Student: The target is the GTP-binding protein LepA from Flavobacteriaceae.

Target sequence: MATKDMILNKLQILITQEFDSPEQAFAFFDEDGNGTLSKSEIKALLKKAEVSGFIRSIVANALIEGYSKDGNDNVSWEEFKAALDEIKDKD

Starting minibinder sequence: NNVENGNFTPRQRRILKRVLRIGMRARRLLKMVRRIRRRAPPGSKRAQRIIRMLLRMIRRLARRARRIMLEELGASEENVIEAIDFFTGPLQ

A model of the two together, with the target as the first chain:
């Protein structure tokens, strides 16, 4: 199983078991409700989904480097969703 | 071990930034390959040559990232395989 598929599967399991939707999961880890997740909040979400520590760090840093525009290490819901959709895009 | 748990020293974080830049470059090149495959006329020899060149560049970047992770971060072979697969997926 590809690493991206493994991560997506673990996120789907987390959402199914603990949340009603991906939006609710994002909002839960967005502690101050500002519509963005910090790098540490992304790592916490991935840790809750049981993604391993090394890969968790790689993914969180890649999301910030690839999608954060303001340089304060935060990713909006729209950016996070776009990153997940890109990971799913096998075509 | 701290690397397997994602706990890095400040020195290791600097090394990780180098790996991330290499990996993200490889990922951008792979997006270009996918774009060419979608947009090029069927059977285009020019597109095929460009794709082969890009794939060679991606493999070179992956080998460099692998070396840094193994030798400078002390990552396990399993961690390295997972990270490279995350950046590029299977290369065929």

Tutor: The structures and binding effects here are model predictions, so experiments might show something different.

Student: What does N5H do, in the loop near the binder's N-terminus?

Tutor: Predicted binding stays about the same. Asparagine and histidine both only graze the target's G53 and R56. Elsewhere, binder F86 gains contact with target I87, while binder V3 loses target F54. The start remains the working design.

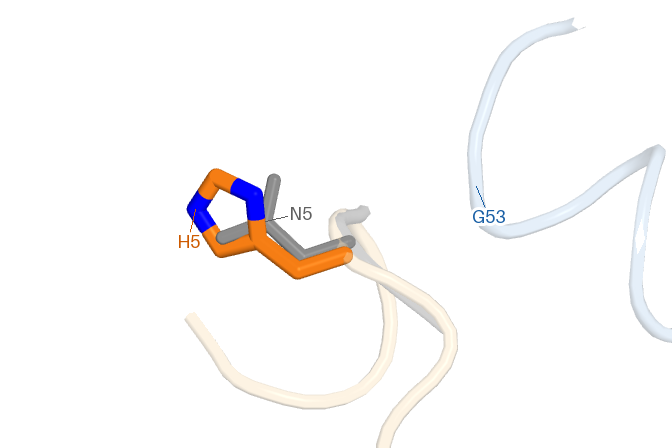
N5H beside target G53, with the old side chain gray, the new one orange and the target's residues blue. These views use one predicted model apiece and draw its polar contacts as dashes; a bond that most other predictions lack is treated as absent in the text.

Student: And F86M, in the binder's third helix?

Tutor: This mutant is predicted to bind more weakly, so F86 stays. The phenylalanine nestles among the target's T3, K4, I7, I58, V59 and A62. A flexible methionine may fill that largely hydrophobic site less well than a broad ring, but the mutant's placement is too uncertain to describe its contacts.

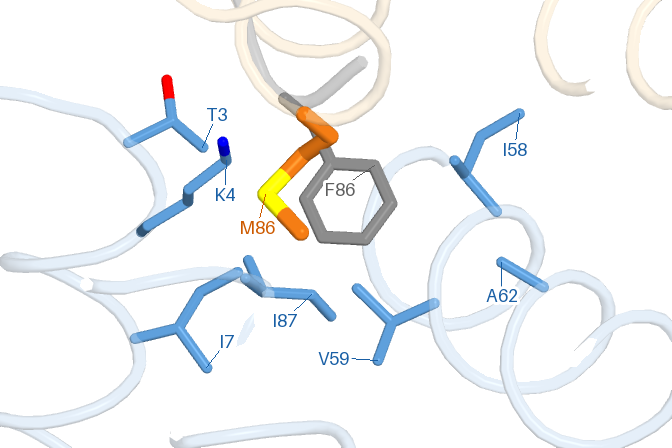
F86M with target T3, K4, I7, I58, V59, A62 and I87.

Student: What about E82M, a turn earlier in that helix?

Tutor: It is predicted to bind more tightly, and it becomes the working design. Either residue hydrogen bonds to target T3 through its backbone and lies against target I55. Methionine is probably a better neighbour for isoleucine than a charged glutamate is. Binder R34 also ceases to sit near the similarly charged target K4.

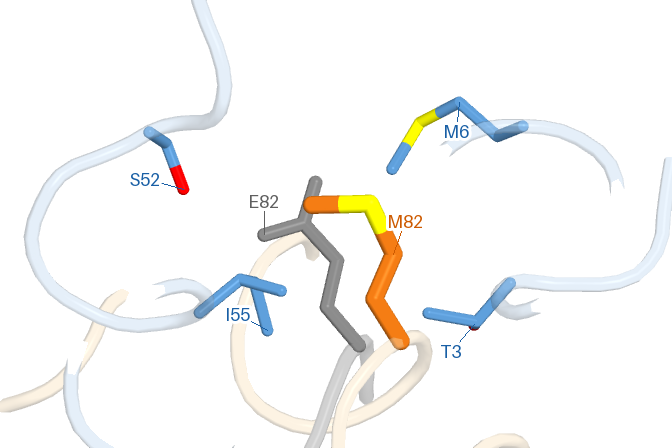
E82M with target T3, M6, S52 and I55.

Student: How does D85H fare, also in the third helix?

Tutor: The mutant is predicted to bind much more weakly, so D85 is retained. The aspartate rests against target T3 and hydrogen bonds to its backbone and side chain. Histidine loses those bonds and leans on target K4 instead. Binder M82 also loses its bond to T3, and binder F86 loses target T3 and I58, although binder N79 gains target I55. The small carboxylate seems to anchor this whole stretch.

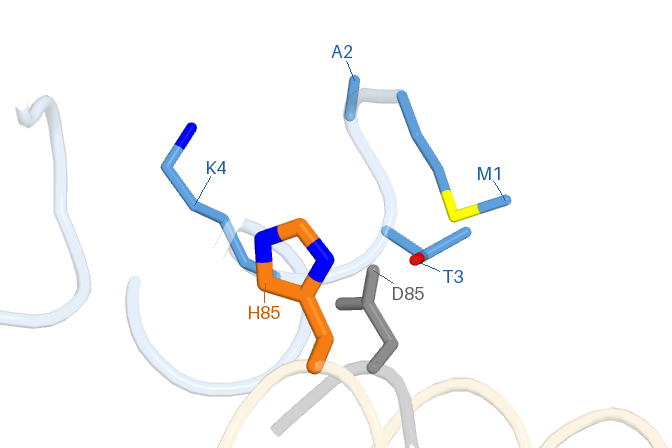
D85H with target M1, A2, T3 and K4.

Student: What happens with R34K, in the first helix?

Tutor: There is little change in predicted binding, and the edit is set aside. In the working design, R34 has no consistent partner on the target. Lysine keeps the positive charge and sits near target K4, which offers it no attraction.

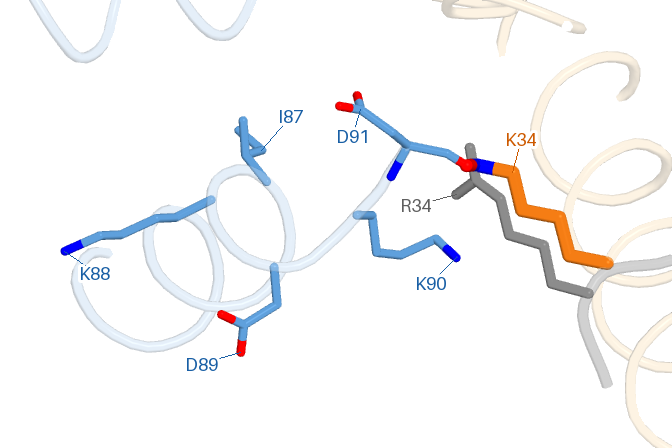
R34K with target I87, K88, D89, K90 and D91.

Student: And L20V, earlier in the same helix?

Tutor: This one is predicted to bind much more tightly, and it joins E82M in the working design. Leucine touches the target's N61 and A62, and valine keeps both while adding E65. Binder L16 now meets target S57 and binder R21 meets target E65, though binder K17 comes near the like charge of target K39. The shorter side chain may let the helix settle closer to the target.

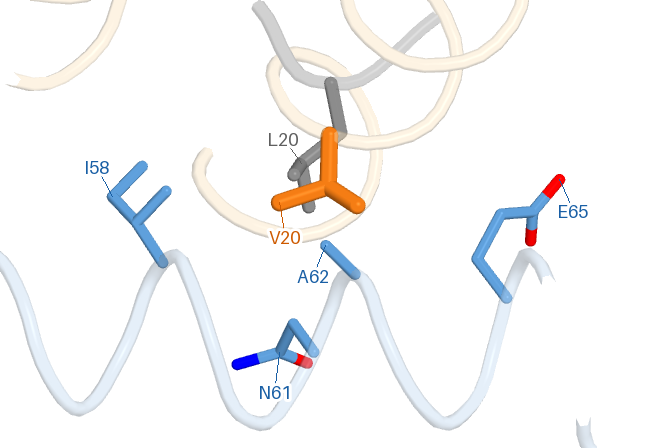
L20V with target I58, N61, A62 and E65.

Student: What does F8R do, in the N-terminal loop?

Tutor: It is predicted to bind about as tightly as the working design, which keeps F8. The ring lies against the target's F54 and S57. Arginine trades that packing for a hydrogen bond to S57 and approaches the positive target K43, while binder V20 picks up target I58. The gains and losses may cancel.

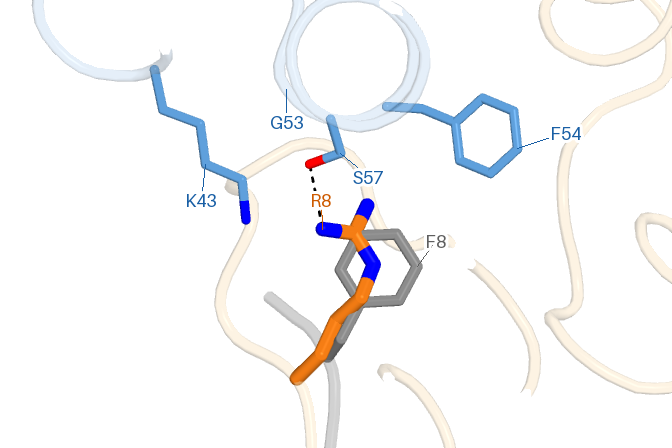
F8R with target K43, G53, F54 and S57.

Student: How about E4D, in that loop too?

Tutor: Predicted binding holds level, and E4 stays. Both residues make a backbone-to-backbone hydrogen bond with target F54, which presumably explains why side-chain length matters little. Binder R34 gains a salt bridge to target D91, and binder R21 loses target E65.

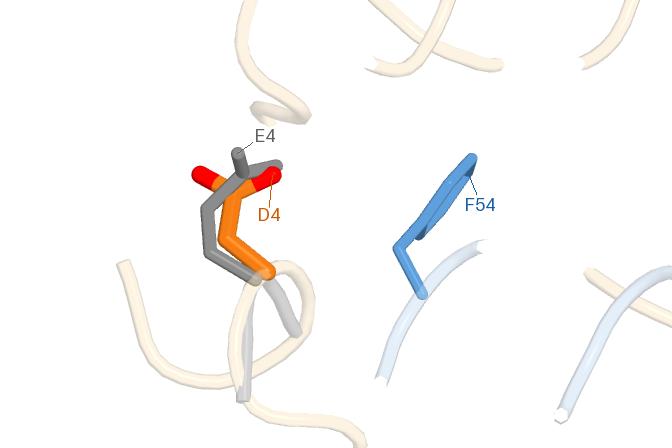
E4D beside target F54.

Student: Back at binder position 34, what does R34L give?

Tutor: It is predicted to bind neither more tightly nor more weakly, so R34 remains. In the current working design, arginine touches target D91 and lies near target K4. Leucine keeps the D91 contact without the like-charge pairing, while binder R21 loses target E65. Together with R34K, this suggests that charge here matters little.

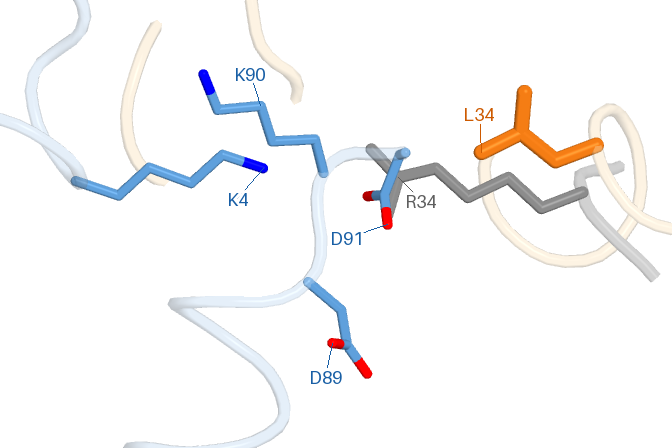
R34L with target K4, D89, K90 and D91.

Student: And F86Y, in the third helix?

Tutor: Modelled binding is about the same, and the working design keeps F86. Both rings contact the target's T3, I7 and V59, with tyrosine exchanging A62 for I87. Since methionine fares worse, albeit in the starting design, the site appears to prefer an aromatic ring and to tolerate an added hydroxyl.

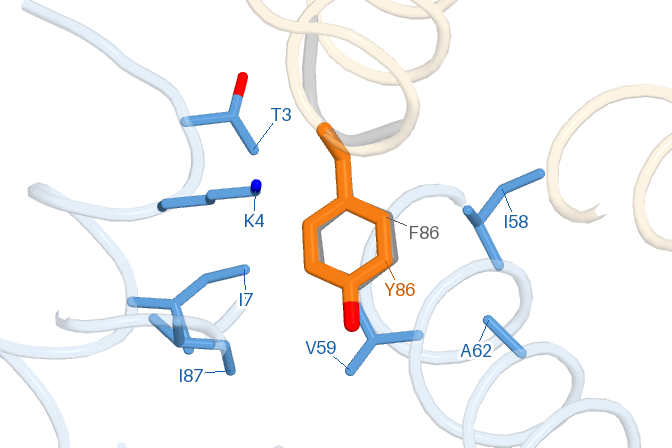
F86Y with target T3, K4, I7, I58, V59, A62 and I87.

Student: What comes of L73W, in the second helix?

Tutor: The tryptophan mutant is predicted to bind more weakly and is dropped. Leucine only skims target F54, whereas tryptophan presses against it, as binder L16 now does. But binder E4 loses its backbone bond to F54, binder F8 loses its packing there, and L16 leaves target S57. The bulky ring may displace the loop that already holds F54.

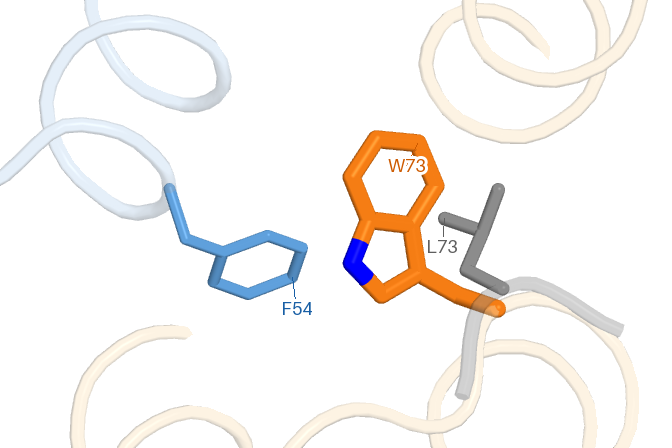
L73W beside target F54.

Student: What about M24L, in the first helix?

Tutor: The prediction is for similar binding, so M24 stays. Both side chains rest on the target's A62 and E65, suggesting that either medium-sized hydrophobic residue serves. Binder F87 gains target A62, while binder V20 loses E65.

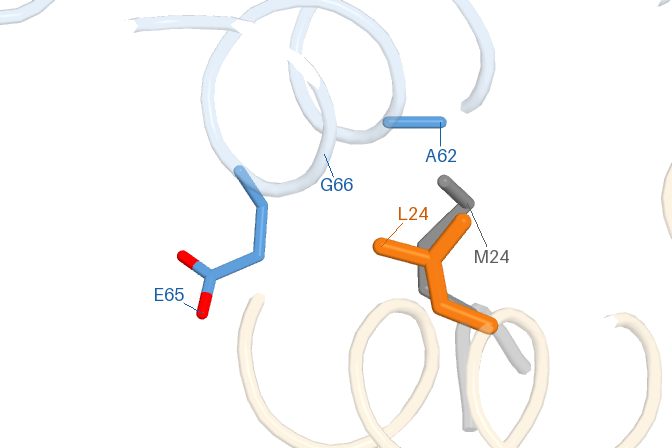
M24L with target A62, E65 and G66.

Student: And the charge reversal E71R, in the second helix?

Tutor: It leaves predicted binding essentially unchanged and is not carried forward. Neither residue makes lasting contact with the target, so the charge is probably too remote to matter.

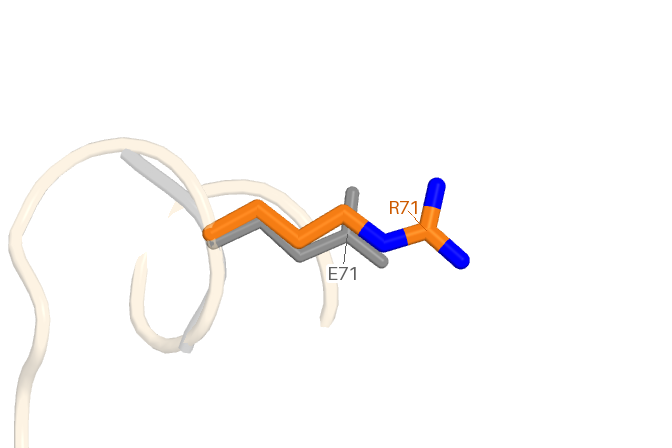
E71R, with no target residue near enough to be drawn.

Student: How does R38K do, in the first helix?

Tutor: Expected binding is much the same, and R38 stays. Arginine just brushes target D91, and lysine has no regular partner, as fits a position on the rim. Binder R21 loses target E65, and binder R34 is no longer near target K4.

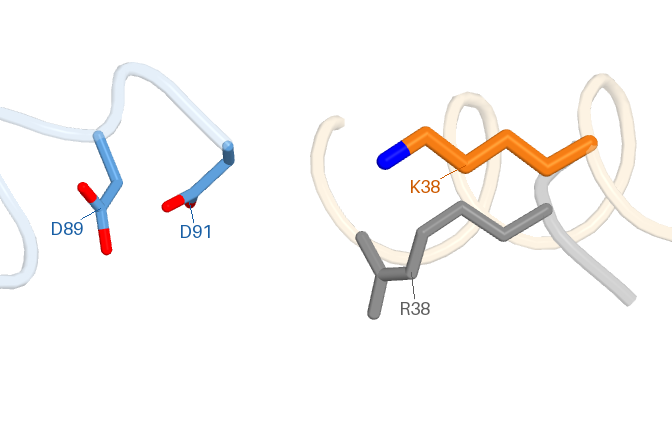
R38K with target D89 and D91.

Student: What does R27A do, midway along that helix?

Tutor: This mutant is predicted to bind about equally well and is not adopted. Arginine hardly reaches the target's E86 and I87, so alanine, which has no stable contact, seems to give up little. Among the shifts elsewhere, binder V20 gains target I58 and binder K31 stops packing against target E86.

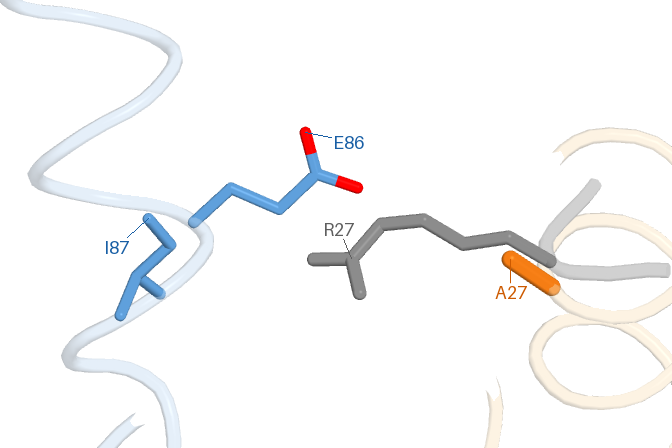
R27A with target E86 and I87.

Student: And V19M, also in the first helix?

Tutor: Predicted binding hardly moves, so V19 remains. Both residues make only glancing contact with target I58. Binder L16 swaps target I58 for N61, and binder V20 loses target E65, with no evident net effect.

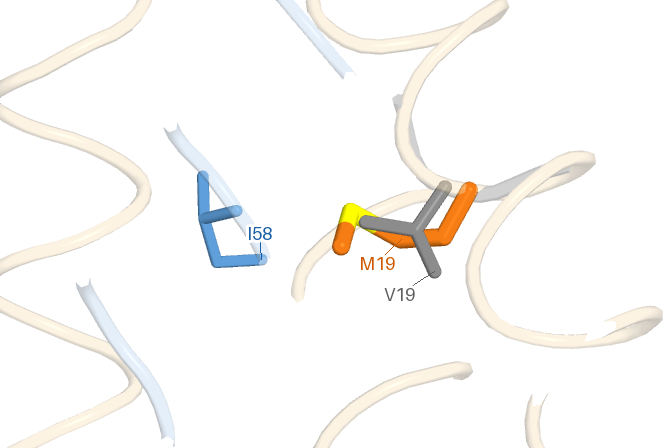
V19M beside target I58.

Student: What happens at binder position 27 with R27F?

Tutor: The mutant is predicted to bind more tightly and becomes the working design. Where arginine only grazes the target's E86 and I87, phenylalanine lies against E86. Alanine also removes the charge but brings no gain, so the benefit probably comes from the ring's packing, perhaps against the nonpolar part of the glutamate side chain.

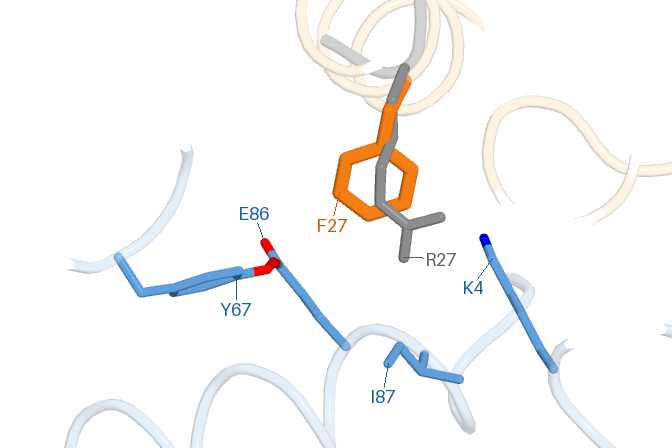
R27F with target K4, Y67, E86 and I87.

Student: Which design comes out best overall?

Tutor: The one carrying L20V, R27F and E82M. It is predicted to bind much more tightly than the start, and its interface is modelled with confidence.

Its sequence is: NNVENGNFTPRQRRILKRVVRIGMRAFRLLKMVRRIRRRAPPGSKRAQRIIRMLLRMIRRLARRARRIMLEELGASEENVIMAIDFFTGPLQ

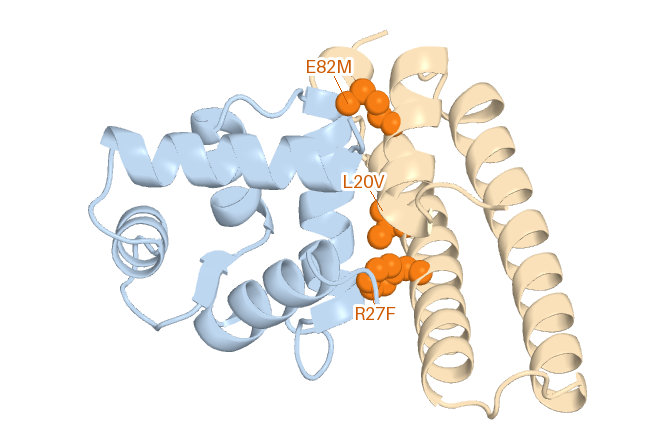
The whole final complex, with the target pale blue, the binder pale orange and the side chains that differ from the start as orange spheres.

Student: So what does this target want from a binder?

Tutor: In the binder's third helix, the predictions favor aspartate at 85 to hydrogen bond with target T3, an aromatic ring at 86 against target I7 and V59, and methionine over glutamate at 82 beside target I55. In the first helix, they favor a compact valine at 20 against target N61, A62 and E65, methionine or leucine at 24, and phenylalanine at 27 against target E86. They also favor leaving room around target F54, where binder E4 makes its backbone bond and binder V3, M69, A75 and N79 gather.

The binder edits to avoid, on these predictions, are histidine at 85, methionine at 86 and bulky tryptophan at 73. The substitutions tried at binder positions 4, 5, 8, 19, 34, 38 and 71 make little predicted difference.